Mutating a minibinder against a bacterial ABM domain protein

The starting design was a helical minibinder of 93 residues, set against a helical stretch and a neighbouring strand of a bacterial ABM domain-containing protein.

Target sequence: MHARATFTQVQPDKLDEAIRIYHDSIVPAAKQQRGFKNLLLLTDRTSGKCITISTWETEADLKANEDSGYYKQQLDKLAPYLSGSATRDIYEVSEAVMAMQ

Starting binder: MSEIERIAVEVLRAMLRRMSEEEFRRALSLFRRFARGEYSPEISRAFERLRAAAIEVTGDPDLPAEDAYKIYRAIVRMLEEGEEELIEAVRRQ

Predicted starting complex, target first:
Amino acid sequence: MHARATFTQVQPDKLDEAIRIYHDSIVPAAKQQRGFKNLLLLTDRTSGKCITISTWETEADLKANEDSGYYKQQLDKLAPYLSGSATRDIYEVSEAVMAMQ
Amino acid sequence: MSEIERIAVEVLRAMLRRMSEEEFRRALSLFRRFARGEYSPEISRAFERLRAAAIEVTGDPDLPAEDAYKIYRAIVRMLEEGEEELIEAVRRQ
């Protein structure tokens, strides 16, 4: 299992709008992607710093997702709300635990 | 040179006709920075210029975003093989 971690800076006064874009557009799009497993959106309301972590069944699934331009298409949806550059990195998921209930 | 690489060279030629050499080299740098994981409004604008040039070269005003992205991927691959060689090929016409 592999992950993409995206680090964004959102204007704090536009954070609720950015979260709405995730709910209405980015999350539904992610659910249609081959190998997509989970997505976490982490936000700091004071600073506007955000982290998006998506997990993928295989490295090949994540690579195909990257090569398709999907990632850029999602970032373009967020561009109006960003206050700076964003970065992303790819990770192997070495440990994952989901607490039941 | 593959067909997508020939198209990519023509797209870069169209971009170079519309901007200074400094702006052109900047755009190439921004494509590499995006490939390395960076995103910014400036990078987004570089992609808009690429798409406009791709529409001109292909003659398809409805060029799918994924087809423009394939051209971008070809550009980055060619940059990794040799930036100055690519720029020379672009300038040759």

Every structure and binding outcome here is a model's plausible guess, computed rather than measured.

A binder loop ran alongside the target, with Gly37 and Tyr39 making backbone-to-backbone hydrogen bonds to target Arg88 and Ala86. Tyr39 also nestled against target Leu75, Ala79 and Leu82 and hydrogen-bonded to Asp76, while binder Ser40 rested on target Ser85. The binder's Phe34, Phe47 and Tyr69 gathered around target Lys72, and its Arg73 formed a salt bridge with target Asp67. Each mutant was made from and compared with the best design so far, called the reference.

The Pro41Arg mutant seemed, in the prediction, to bind more strongly than the starting design. Neither residue at this site in binder helix 3 made a steady contact with the target, so the contacts did not explain the gain. Proline lacks a backbone NH, and replacing it may have suited the helix. This mutant became the reference.

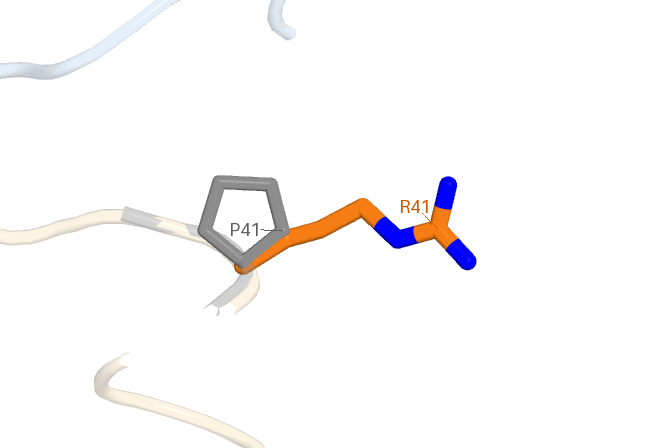
Pro41Arg is shown with the old side chain gray and the new one orange, and no target residue (blue in the close-ups) near enough to draw. Each close-up shows one of several predicted models, with close polar atoms joined by dashes; the text counts only contacts that most of the models share.

The computed binding call for Glu66Arg was no change. Both side chains, on binder helix 4, only grazed target Ser68, which may be why reversing the charge mattered so little. Glu66 stayed.

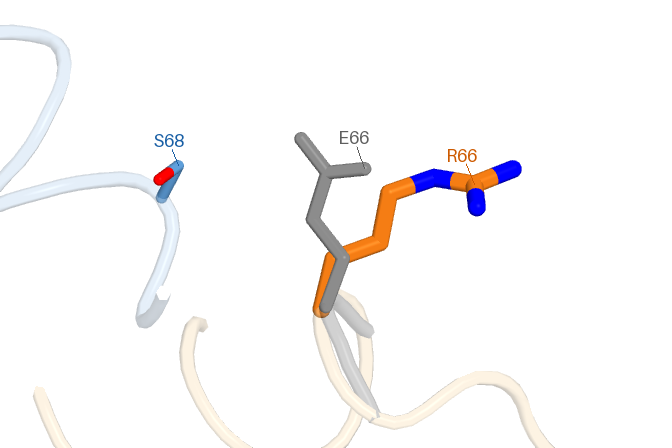
Glu66Arg is shown beside target Ser68.

The Ser44Trp mutation was predicted to help binding. The small serine on helix 3 had scarcely reached target Asp76, whereas tryptophan lay against Ala79, and binder Phe34 gained a contact with target Leu75. The broad indole ring probably covered more of the target helix's nonpolar surface. This mutant, carrying both Arg41 and Trp44, became the reference.

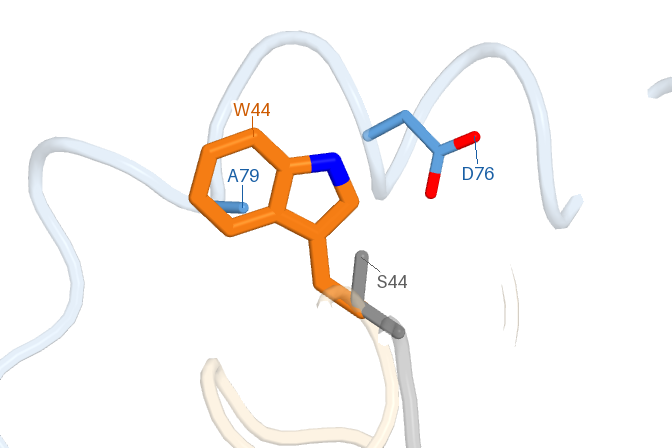
Ser44Trp is shown with target Asp76 and Ala79.

The Ala65Asn form was modelled to grip the target about as tightly as the reference. Alanine and asparagine on helix 4 both leaned on target Gln73, and the added amide found no new hydrogen bond across the interface. Ala65 was kept.

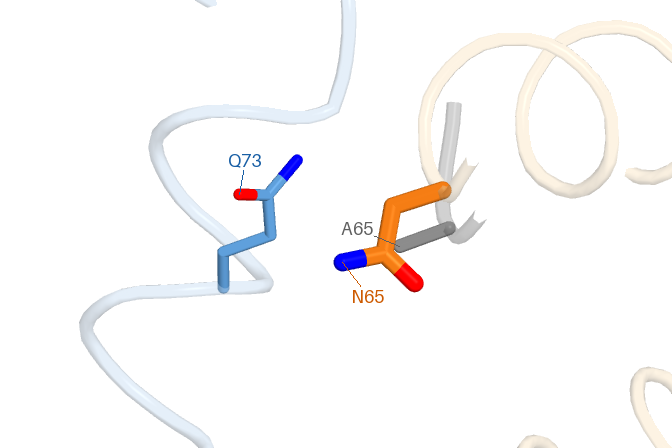
Ala65Asn is shown next to target Gln73.

In the prediction, the Phe34Gln mutant appeared to bind far less strongly than the reference. The phenylalanine on helix 2 had sat against target Lys72 and Leu75, but the mutant could not be placed with confidence. A polar amide was probably a poor substitute for a ring beside leucine and the hydrocarbon stem of lysine. Phe34 stayed.

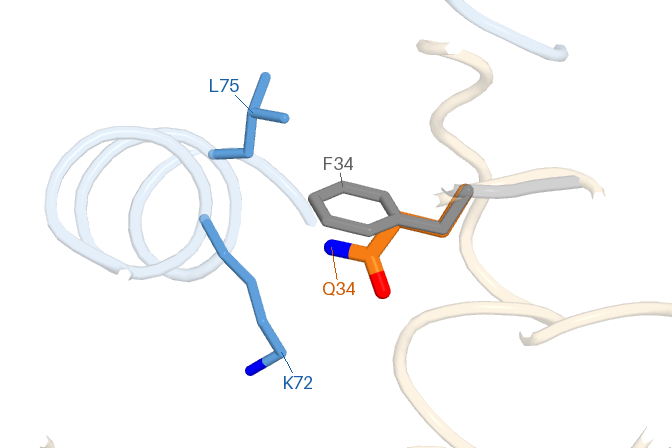
Phe34Gln is laid onto the reference pose, with target Lys72 and Leu75.

For Glu38Lys, the predicted result was a large loss of binding. This loop glutamate had only brushed target Ser85 and Ala86, yet the mutant had no reliable pose. Such light contacts did not explain the loss, though the glutamate may have supported the loop's shape or local charge balance. The mutation was dropped.

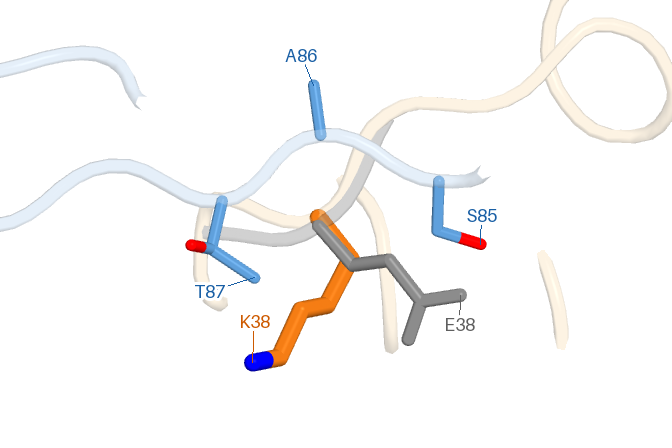
Glu38Lys is overlaid on the reference pose near target Ser85, Ala86 and Thr87.

The Arg73Tyr mutation was expected to hurt binding. Tyrosine on helix 4 still touched target Asp67 but, being uncharged, could not keep the salt bridge. Binder Arg41 and Tyr69 gained hydrogen bonds to the target backbone at Leu82 and Glu66 respectively, apparently too little to compensate. Arg73 was retained.

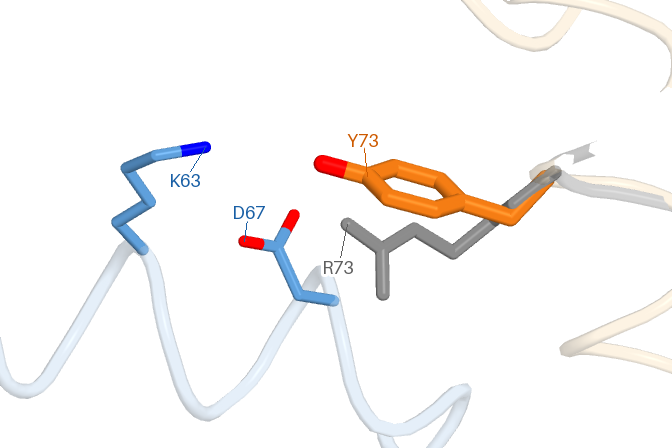
Arg73Tyr is shown with target Lys63 and Asp67.

The Ser40Gly form was predicted to hold the target far less tightly. In the reference, this loop serine made only a glancing contact with target Ser85, and with glycine no convincing arrangement emerged. Glycine frees the backbone, so it may have loosened the loop that paired with the target. Ser40 stayed.

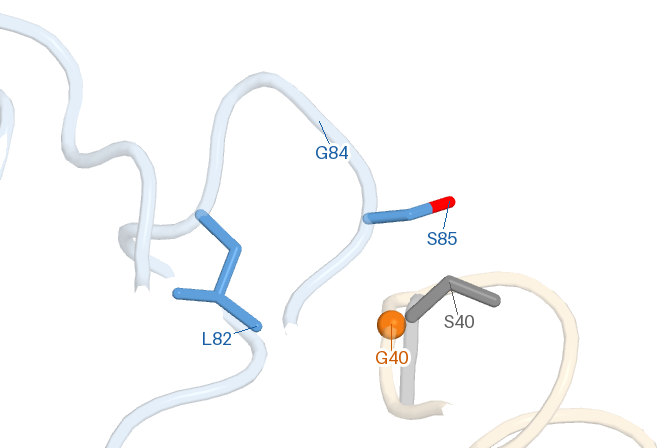
Ser40Gly is laid onto the reference pose beside target Leu82, Gly84 and Ser85.

The Tyr69Glu mutant seemed, as modelled, to bind much more weakly than the reference. Tyrosine on helix 4 had spanned target Asp67, Ser68, Gly69 and Lys72, while glutamate reached only Ser68 and Gly69. Losing the ring's broad surface was a likely cause, perhaps compounded by a negative charge near Asp67. Tyr69 was kept.

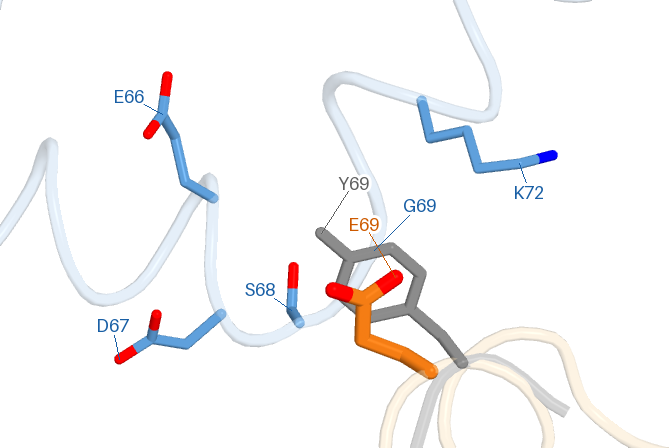
Tyr69Glu is shown with target Glu66, Asp67, Ser68, Gly69 and Lys72.

The computed call for Glu38Trp was a large loss. The loop glutamate had merely skimmed target Ser85 and Ala86, and the mutant could not be positioned reliably. Since replacements as different as lysine and tryptophan both fared badly, the glutamate itself probably contributed something its target contacts did not reveal. It remained in place.

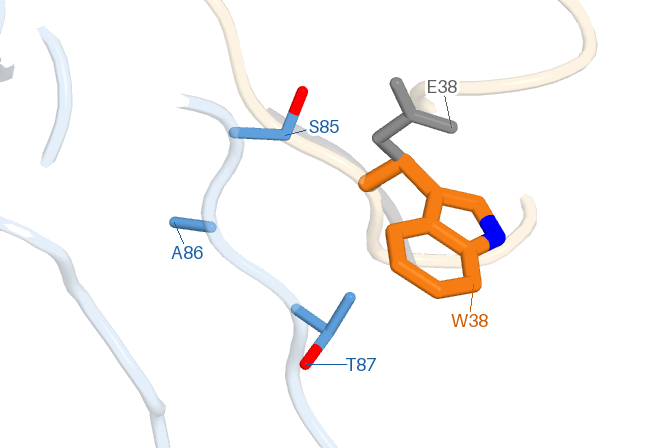
Glu38Trp is overlaid on the reference pose with target Ser85, Ala86 and Thr87.

The Tyr39Leu mutation was predicted to hurt binding severely. The loop tyrosine had fitted against target Leu75, Ala79 and Leu82, with hydrogen bonds to Asp76 and to the backbone of Leu75, Asp76 and Ala86. Leucine gave no trustworthy pose, suggesting that a hydrophobic side chain was not enough without the ring's reach and flat shape. The reference stood.

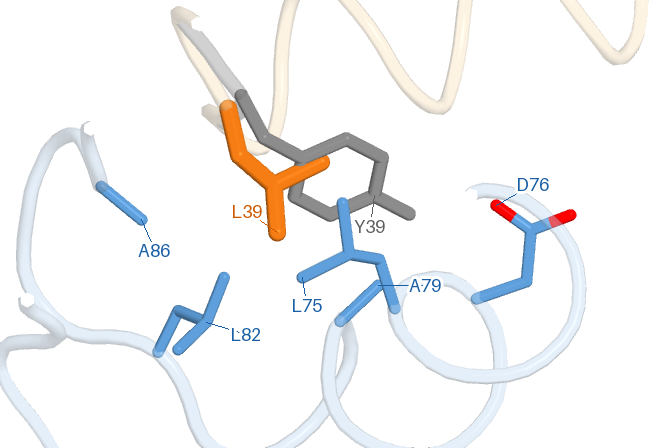
Tyr39Leu is laid onto the reference pose among target Leu75, Asp76, Ala79, Leu82 and Ala86.

The Tyr39Phe form was computed to grip about as tightly as the reference. Phenylalanine kept the packing against target Leu75, Ala79 and Leu82 and the backbone bond to Ala86. The hydrogen bonds to Leu75 and Asp76 disappeared, as did binder Tyr69's contact with target Ser68. The ring therefore seemed to matter more than the hydroxyl, whose bonds may only have repaid the cost of leaving water. Tyr39 stayed.

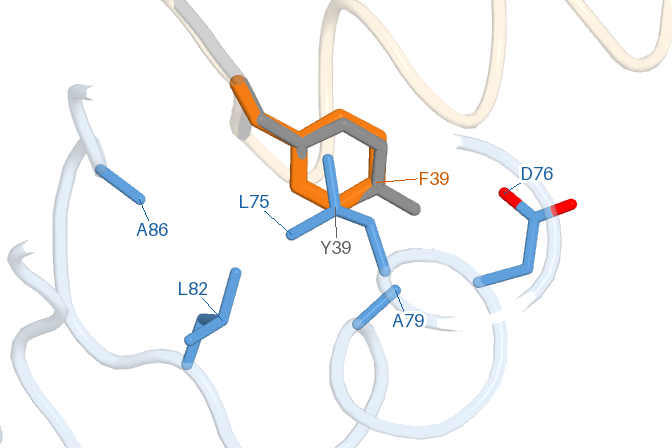
Tyr39Phe is shown among target Leu75, Asp76, Ala79, Leu82 and Ala86.

The Trp44Asp mutant appeared in the model to bind far less strongly. It traded the ring on target Ala79 for a negative charge near target Asp76, probably adding repulsion to lost packing. Binder Tyr39 and Arg41 also lost contacts they had with Ala79, and Phe34 lost target Leu75. New contacts, from Phe34 to target Tyr71 and Arg88 and from Tyr39 to target Ala86, apparently did not make up for this. Trp44 was kept.

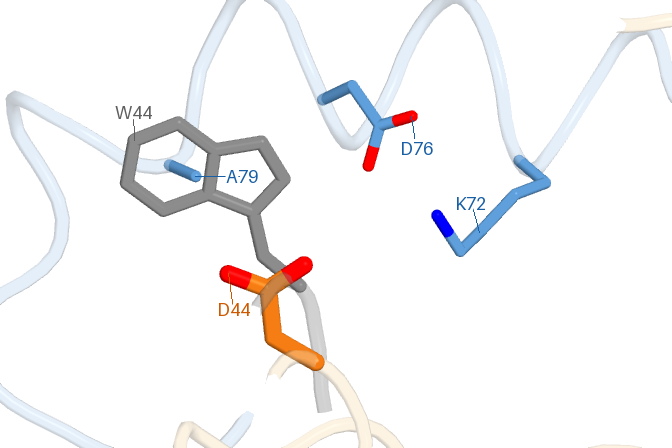
Trp44Asp is shown with target Lys72, Asp76 and Ala79.

The predicted verdict on Tyr39Trp was a loss of binding. Tryptophan kept the nonpolar contacts and backbone pairing and added packing against target Ala86, but lacked the hydrogen bonds to Leu75 and Asp76. Binder Phe34 picked up target Tyr71, and binder Arg41 swapped a hydrogen bond to the target backbone at Pro80 for one at Leu82. Because phenylalanine had managed without the hydroxyl, excess bulk was the likelier problem. The mutation was set aside.

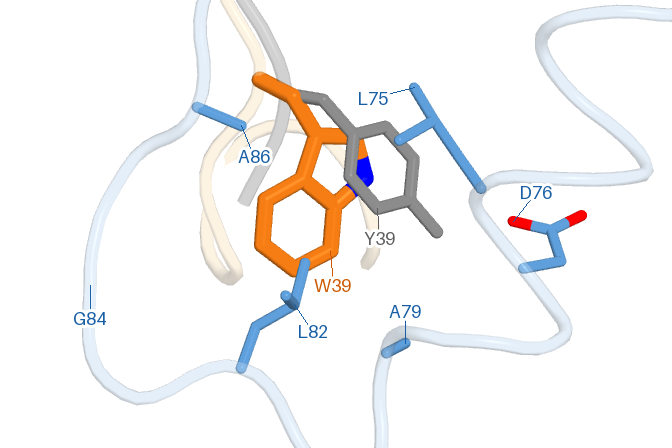
Tyr39Trp is shown with target Leu75, Asp76, Ala79, Leu82, Gly84 and Ala86.

The Phe47Trp mutation was modelled to hurt binding greatly. The larger ring on helix 3 still met target Lys72, but binder Tyr69 lost its own contact with that lysine, and Phe34 came away from target Leu75. The indole may have crowded the neighbouring aromatic residues. Phe47 stayed.

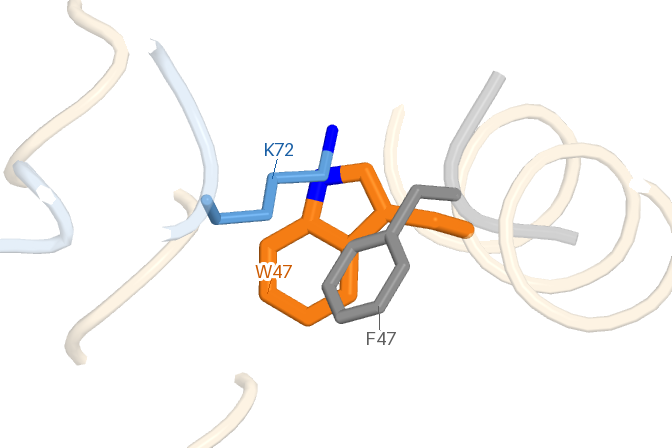
Phe47Trp is shown beside target Lys72.

The Tyr39Arg form was expected to grip far less tightly. Where tyrosine had settled among target Leu75, Ala79 and Leu82, arginine left the binder's placement uncertain. A flexible, charged side chain presumably suited this nonpolar patch poorly, even with target Asp76 nearby. Tyr39 was retained.

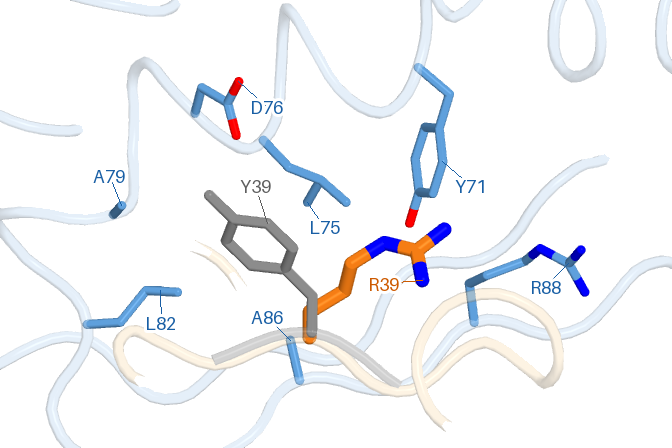
Tyr39Arg is laid onto the reference pose with target Tyr71, Leu75, Asp76, Ala79, Leu82, Ala86 and Arg88.

The best design carried Pro41Arg and Ser44Trp. It was predicted to bind far better than the start, with a confidently modelled interface. In this complex Arg41, which had no steady partner when introduced, lay against target Pro80 and hydrogen-bonded to the backbone of Ala79 and Pro80.

Final binder: MSEIERIAVEVLRAMLRRMSEEEFRRALSLFRRFARGEYSREIWRAFERLRAAAIEVTGDPDLPAEDAYKIYRAIVRMLEEGEEELIEAVRRQ

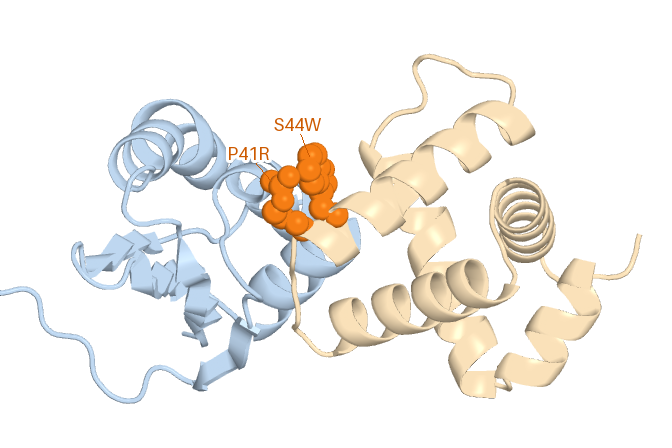
The final complex is shown with the target pale blue, the binder pale orange, and the Pro41Arg and Ser44Trp side chains as orange spheres.

Against this target, the predictions favored a binder that combined backbone pairing with well-sized aromatic rings. Binder positions 37 and 39 paired with target Arg88 and Ala86, and position 39 did best with tyrosine or phenylalanine against the Leu75, Ala79 and Leu82 patch. Binder Trp44 extended that cover, while Phe34, Phe47 and Tyr69 surrounded target Lys72. Arginine was preferred at binder position 41, and at 73 opposite target Asp67, whereas positions 65 and 66 tolerated the one mutation each received.

The predictions disfavored replacing those rings with polar or charged side chains, especially an acid near target Asp76 or Asp67. They also went against leucine at binder position 39 and tryptophan at 39 or 47. Finally, they favored keeping the binder's Glu38 and Ser40, which hardly met the target yet were costly to replace in every mutant tried.